# Designing a nanobody against a DJ-1/PfpI domain protein

The target is a DJ-1/PfpI domain-containing protein from a bilaterian animal.

Target sequence: MAKKSALVLLSEGSEEMEFVISVDVLRRAGVDVTVAGVQGKNVHDCSRQVKIMPDMSLEEATEKSKYDVVVLPGGLKGSETFAKSNVVGKLLKDQEESGRVIAAICAAPIALKAHKICLGKKLTGYPSVKDNLTEGDQYSYQSEKVVVDGNLITSQGPGTAFEFALAVAEKLVGKDAANTVSKQMLL

The binder is a 124-residue nanobody, numbered sequentially along its chain rather than by an antibody scheme.

Starting sequence: QVKLEESGGGSVQTGGSLRLTCAASGRTASEYNMGWFRQAPGKEREFVSGISVGSILKGYADSVKGRFTISRDNAKNTVDLQMNSLKPEDTAIYYCAAQSRDFIEFTEENAKYWGQGTQVTVSS

Structure prediction before any mutation:
Amino acid sequence: MAKKSALVLLSEGSEEMEFVISVDVLRRAGVDVTVAGVQGKNVHDCSRQVKIMPDMSLEEATEKSKYDVVVLPGGLKGSETFAKSNVVGKLLKDQEESGRVIAAICAAPIALKAHKICLGKKLTGYPSVKDNLTEGDQYSYQSEKVVVDGNLITSQGPGTAFEFALAVAEKLVGKDAANTVSKQMLL
Amino acid sequence: QVKLEESGGGSVQTGGSLRLTCAASGRTASEYNMGWFRQAPGKEREFVSGISVGSILKGYADSVKGRFTISRDNAKNTVDLQMNSLKPEDTAIYYCAAQSRDFIEFTEENAKYWGQGTQVTVSS
């Protein structure tokens, strides 16, 4: 079987715990992870000033491949950037239409709303974005650490990032493989 | 450094409307989440409304939902609070505040810059 692939987005102002934990857990699970920078192949300043260099620009990553999962880390600035990006919007629409996995954590679900992705599904996000997500009955907000509804996986914030990443890993490579990673990380 | 100046306060009868404006000046003023707090006599200052830099997230205290609308013009560096259907309990000093966009929760503790406040008085 071909290795599962993930595209993890990185923006200026991304939440670095959510980003790093997602990349780390998925790589431990044997997923081929590409990190794509929304502002290009440049060092990005995350929300707490951790500096991260992506593998390539977002445009390059979307031209090269399709991915079994697209992962959106949170951070208010990063999430608003995703919400306003036409490139992110097209990526998410293509992902949804193909039935491939979309994962978003913390404030990042506001980008799903902005691009009208996965409308009508159950999801979660950082508590203070709930009103945005439920405006107009567009989504069914759940006050749970991780919500899985078909191909949509969402979670609440940095304190739930391990559970989030493990749920994504389970979706891609199965429960036994995800449990092995969890035990090896002493979770 | 960011400086905040409120305007638009005054006296109005119950059911009336007022529009508050917060003008921000200074380098990087457009890089902050902006919002309004208010303090009635003898009470603690409370959150009224906030708006993110990108204007995607807007928040309102339960007591003002449906009556107040926050908006932002980043080109002018202004934030407006349109206050409709005013009640005597809306009487307070209204403060504009600016918070680093590194914080998702708009709170008094996270606010870095404050205006001097503008009085709103709603008579019976």

The site is largely helical, including target L76, K77, E80, K84, V129, D131 and N132, with loop residues S47, R48 and Y126 and strand residue Q49. Initially, the binder's CDR2 loop lies against L76, E80, K84, V129 and N132, while CDR3 meets S47 to Q49, K77 and Y126. All structures and outcomes here come from prediction, not experiment, and real binding may differ.

## I56->Y

Q: What happens when binder I56, in CDR2, becomes an aromatic tyrosine?

A: The variant is predicted to bind better and becomes the working design. Isoleucine packs against target E80 and K84, with backbone hydrogen bonds to E80 and N132. Tyrosine keeps the E80 contacts and reaches A83 and A114, whose small side chains plausibly leave room for a ring. Binder G54 loses its bond to K84, but the S55 backbone now bonds to E80, the K58 backbone bonds to N132, and R101 forms a salt bridge with E80.

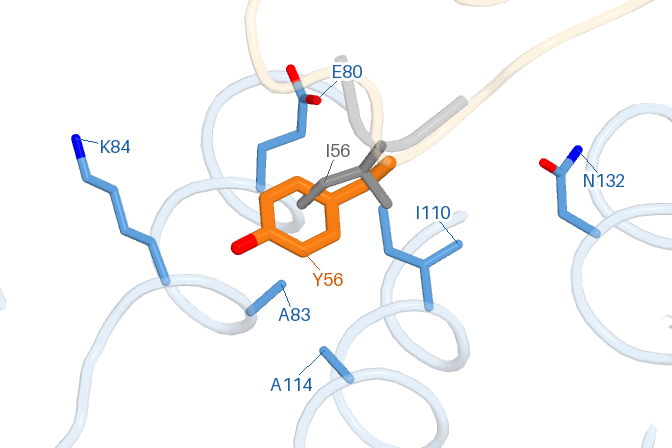
I56->Y near target E80, A83, K84 and A114, with the old side chain gray, the new one orange and target residues blue. Here and below, any dashes link polar atoms that lie close in one sampled model; the discussion ignores those that don't recur across predictions.

## D102->H

Q: How does histidine fare in place of binder D102, in CDR3?

A: It scores below the working design. Aspartate touches target S47, hydrogen-bonds to Q49 and makes a backbone bond with R48. Histidine touches S47 and K77 but makes neither bond. A small acid may suit the positive surroundings of R48 and K77 better.

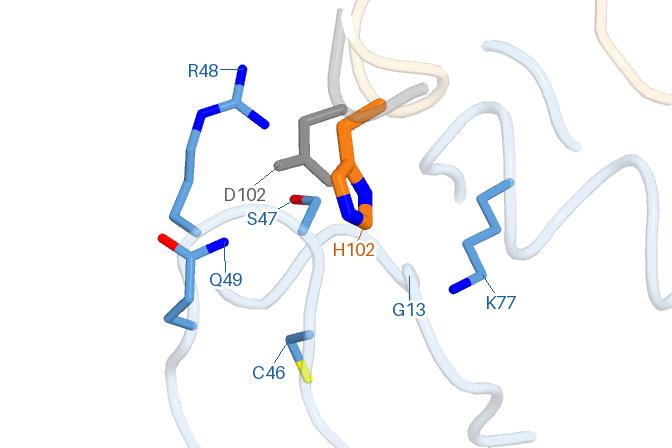
D102->H beside target S47, R48, Q49 and K77.

## G54->S

Q: What does a small polar side chain do at binder G54, in CDR2?

A: Serine is predicted to weaken binding. It keeps glycine's backbone bond to target E80, adds another hydrogen bond there and packs against E80 and K84. However, binder S55 and Y56 lose their backbone bonds to E80, so the new bond may come at its neighbors' expense.

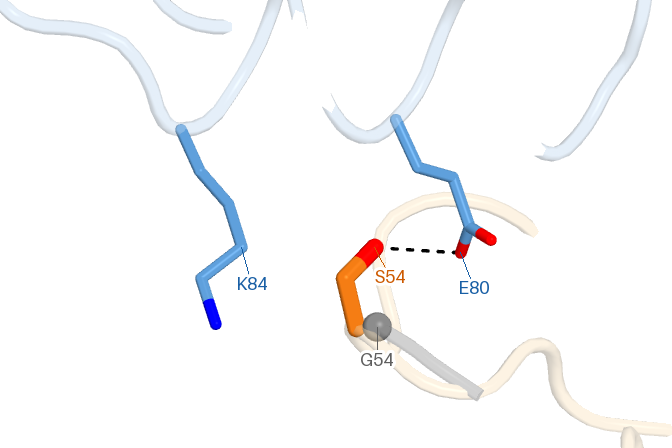
G54->S beside target E80 and K84.

## I104->Y

Q: Binder I104, in CDR3, rests on target Y126. What if it too becomes tyrosine?

A: The change is predicted to be severely damaging. The complex can no longer be modelled with confidence, so there are no new contacts to interpret. The ring may be too bulky here.

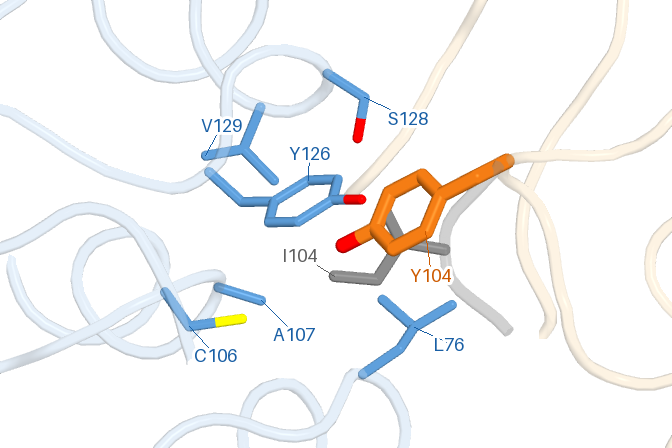
I104->Y with target L76, A107, Y126 and S128.

## G54->L

Q: How does leucine do at binder position 54?

A: It is predicted to strengthen binding and joins Y56 in the working design. The backbone bond to target E80 stays, the side chain packs against E80 and K84, and binder V53 gains its own backbone bond to E80. Serine touches the same pair, so contact alone is not enough. Leucine probably covers the hydrocarbon stems of these charged residues without competing for the carboxylate.

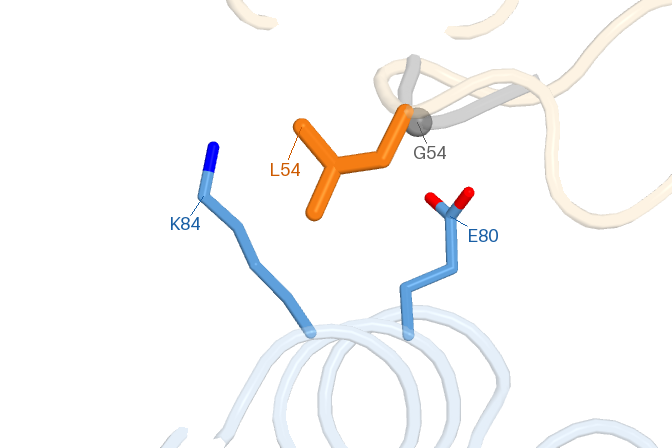
G54->L beside target E80 and K84.

## L57->I

Q: Does it matter if binder L57, in CDR2, becomes its isomer isoleucine?

A: The change is predicted to be tolerated, without a gain, and leucine stays. Both pack against target L76 and V129. Isoleucine trades N132 for I110, which binder Y56 now also touches. This nonpolar patch seems to accept either shape.

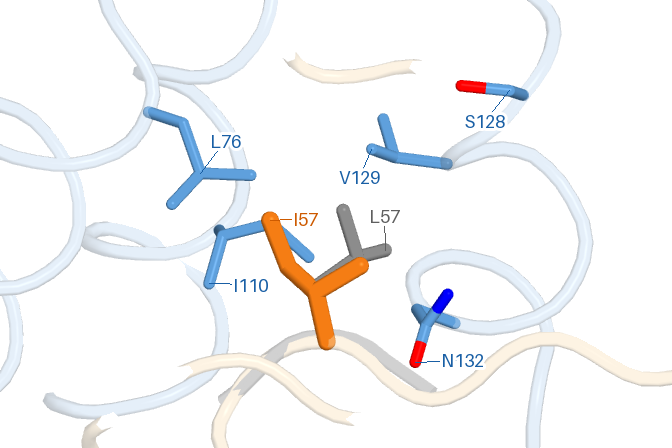
L57->I among target L76, I110, V129 and N132.

## D102->H alongside L54

Q: What does histidine at binder position 102 do now that L54 is present?

A: It is again inferior by the score. The bonds to target R48 and Q49 disappear, leaving only the S47 contact. As in the earlier histidine variant, binder S52 also stops packing against target L76, suggesting that the disturbance reaches CDR2.

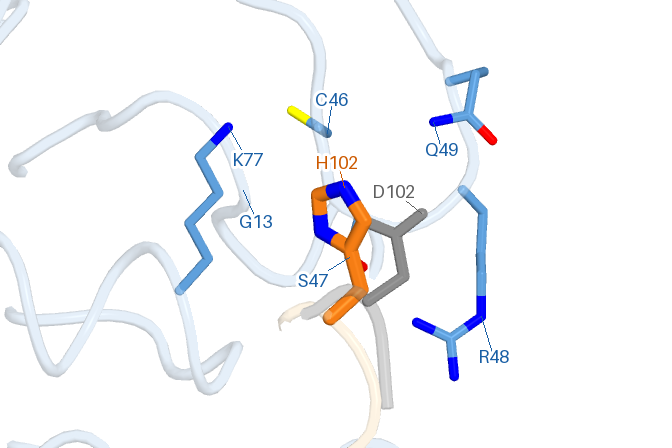
D102->H with target S47, R48, Q49 and K77.

## I104->L

Q: What follows from putting leucine at binder position 104?

A: The variant scores about level with the working design, which keeps isoleucine. I104 by now packs against target A107 as well as Y126. Leucine retains both, adding L76 and a backbone bond to S128, while binder D102 loses its bonds to R48 and Q49. Gains and losses may cancel.

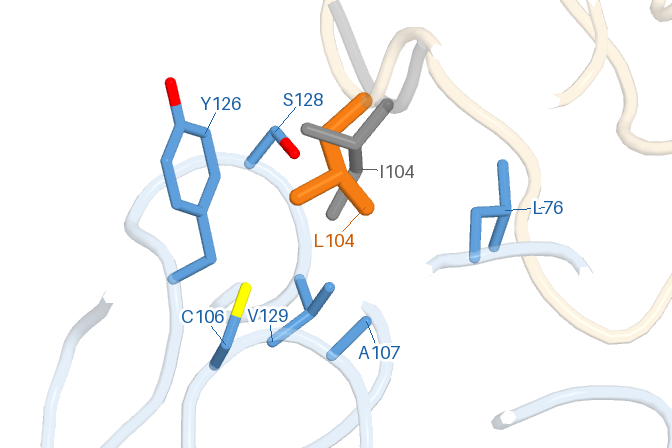
I104->L among target L76, A107, Y126 and S128.

## Y56->V

Q: What is the effect of shrinking binder Y56 to valine?

A: Valine is predicted to bind worse. It keeps the backbone bond to target E80 and the packing on E80, A83 and K84, but touches I110 instead of A114. Binder S52 also loses its packing on L76. Like the original isoleucine, valine seems to lack the ring's reach.

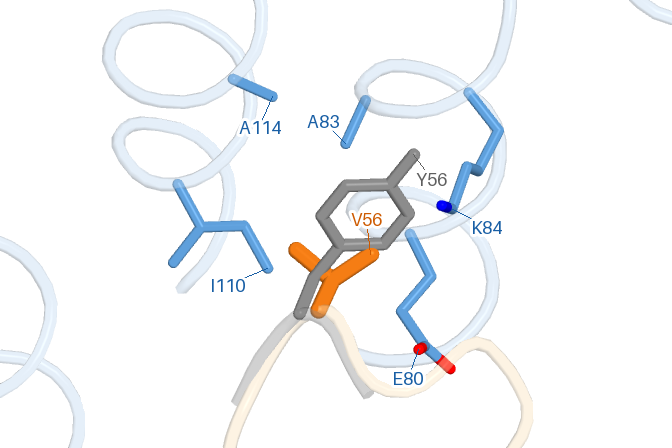
Y56->V among target E80, A83, K84, I110 and A114.

## I104->M

Q: How does flexible, unbranched methionine fare at binder position 104?

A: It scores far below the working design. Methionine keeps target Y126 and touches S128 but gives up A107, and binder D102 loses its bond to Q49. Isoleucine and leucine both reach A107, so a compact, branched shape may matter, though these contacts hardly explain so large a drop.

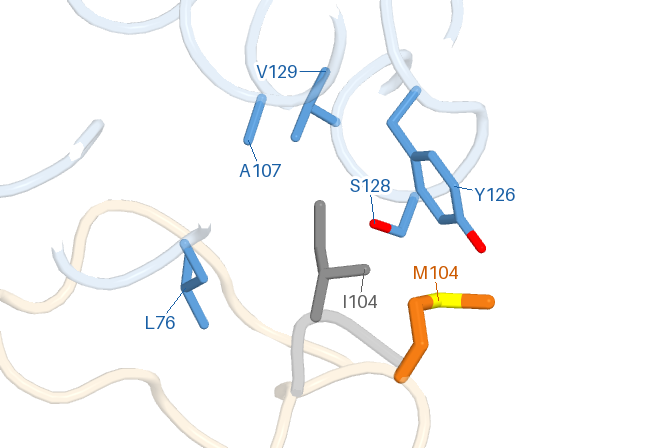
I104->M with target A107, Y126 and S128.

## Y56->F

Q: What happens when binder Y56 loses its hydroxyl?

A: Phenylalanine is predicted to be tolerated, scoring much the same, and tyrosine stays. Both make the backbone bond to target E80 and pack against E80, A83, K84 and A114. The ring, rather than the hydroxyl, appears to do the work.

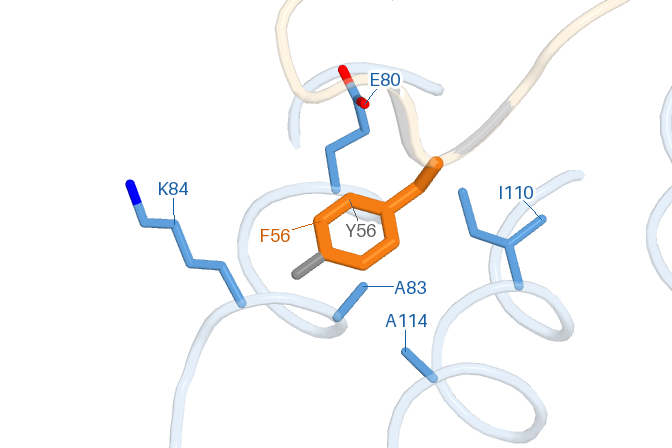
Y56->F among target E80, A83, K84 and A114.

## S52->R

Q: Binder S52, in CDR2, hydrogen-bonds to target E80. What if it becomes a positively charged arginine?

A: The variant is predicted to bind much worse. Arginine forms a salt bridge with E80, but serine's packing on target L76 is lost and the nanobody sits differently. The long side chain probably cannot fit the original arrangement, despite its complementary charge.

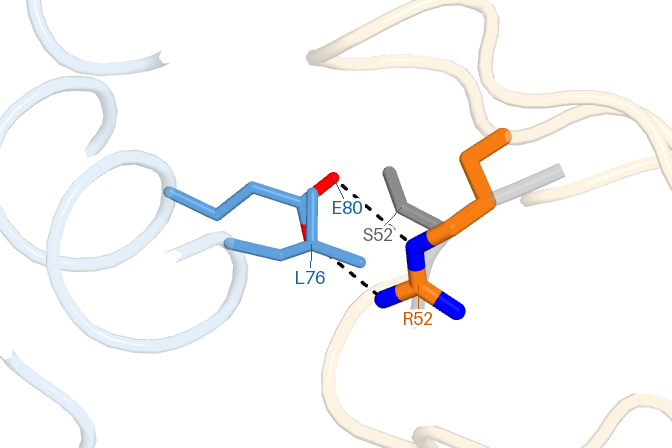
S52->R beside target L76 and E80.

## S52->A

Q: And what does alanine do at binder position 52?

A: It is far inferior by the score. Lacking the hydroxyl, it cannot hydrogen-bond to target E80 and only grazes E80 and L76. Binder V53 and L54 lose their backbone bonds to E80, and L54 its packing there. New contacts from binder S55 to E80 and R101 to K77 do not compensate. Serine seems to hold the loop in place by being both small and polar.

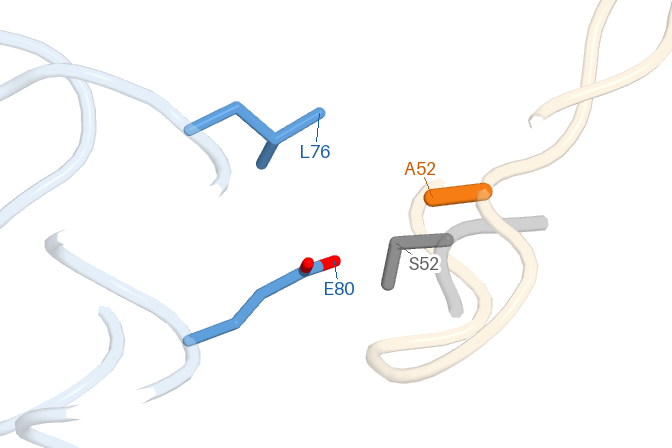
S52->A beside target L76 and E80.

## Y56->A

Q: What results from trimming binder Y56 to alanine?

A: The change is predicted to weaken binding. The backbone bond and packing with target E80 survive, but the contacts with A83, K84 and A114 go. This supports the idea that the ring contributes by covering that surface.

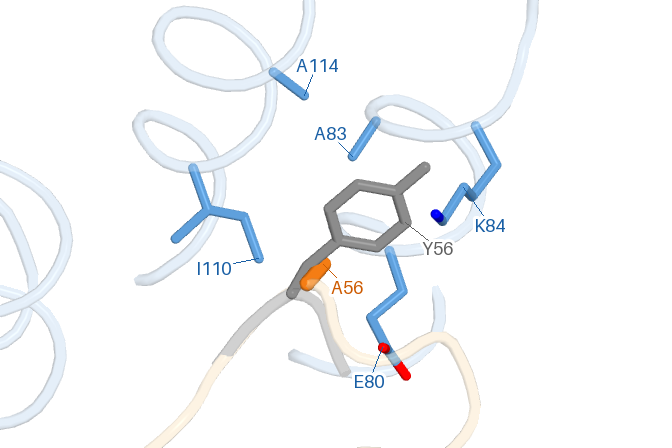
Y56->A with target E80, A83, K84 and A114.

## D102->N

Q: How does asparagine, similar in shape but uncharged, compare with binder D102?

A: It scores below the working design. Like histidine, it keeps target S47 but loses the bonds to R48 and Q49. Binder R101 swaps a close like-charge approach to target K77 for a backbone-to-backbone bond, without rescuing the variant. Aspartate's charge seems to matter beyond its shape.

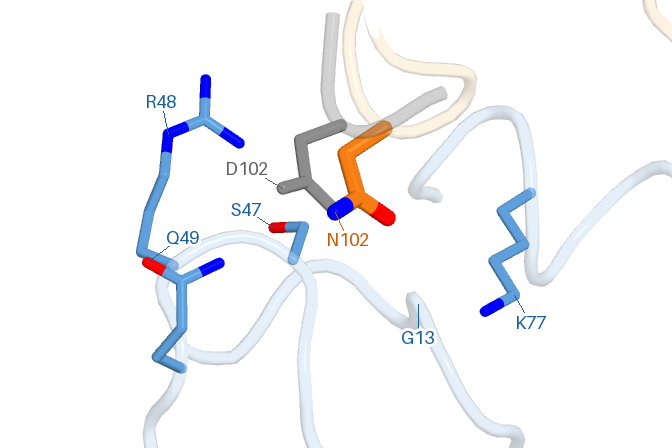
D102->N beside target S47, R48, Q49 and K77.

## V53->G

Q: What happens when binder V53, in CDR2, loses its side chain?

A: Glycine is predicted to be advantageous and is carried forward. Both residues bond to target E80 through the backbone. Binder R101 again trades its like-charge approach to K77 for a backbone bond, while D102 loses its bonds to R48 and Q49. The asparagine variant shows similar shifts, so they do not explain the gain alone. Glycine may let the loop curve around E80 with less strain.

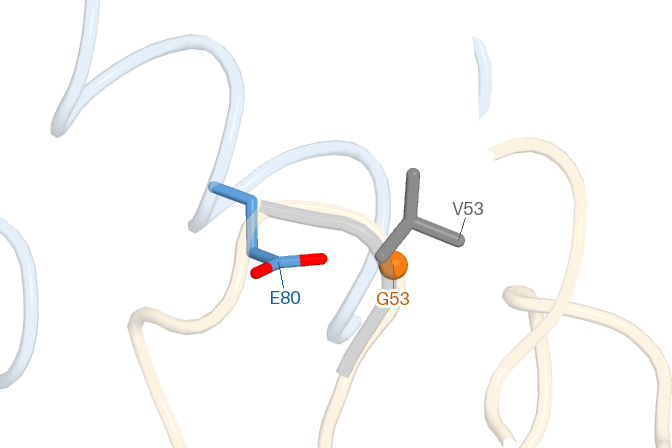
V53->G beside target E80.

## The resulting design

The best design overall combines V53->G, G54->L and I56->Y. It scores far above the start, and its interface is predicted with confidence.

Final sequence: QVKLEESGGGSVQTGGSLRLTCAASGRTASEYNMGWFRQAPGKEREFVSGISGLSYLKGYADSVKGRFTISRDNAKNTVDLQMNSLKPEDTAIYYCAAQSRDFIEFTEENAKYWGQGTQVTVSS

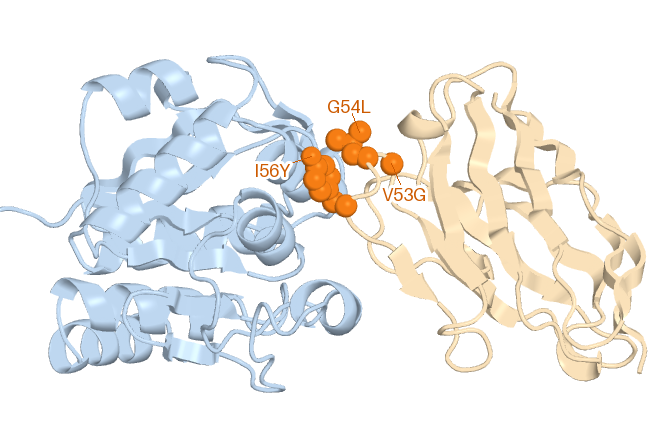
The whole final complex, with the target pale blue, the binder pale orange and side chains that differ from the start as orange spheres.

## What this target wants from a binder

The predictions favor a CDR2 loop wrapped around target E80, which bonds to the binder's S52 hydroxyl and the backbone of positions 53 to 56, and pairs with R101. They prefer serine at 52, glycine at 53, leucine at 54, an aromatic ring at 56 reaching target A83 and A114, and leucine or isoleucine at 57 against L76 and V129.

In CDR3, they favor isoleucine or leucine at 104 against target A107 and Y126. Aspartate is preferred at 102, perhaps for its charge, since the best design lacks its earlier hydrogen bonds. Binder E105 also meets Y126, and framework K65 pairs with target D131, though neither is varied here.

The predictions most strongly disfavor arginine or alanine at 52 and tyrosine or methionine at 104. They also argue against serine at 54, aliphatic side chains at 56, and histidine or asparagine at 102.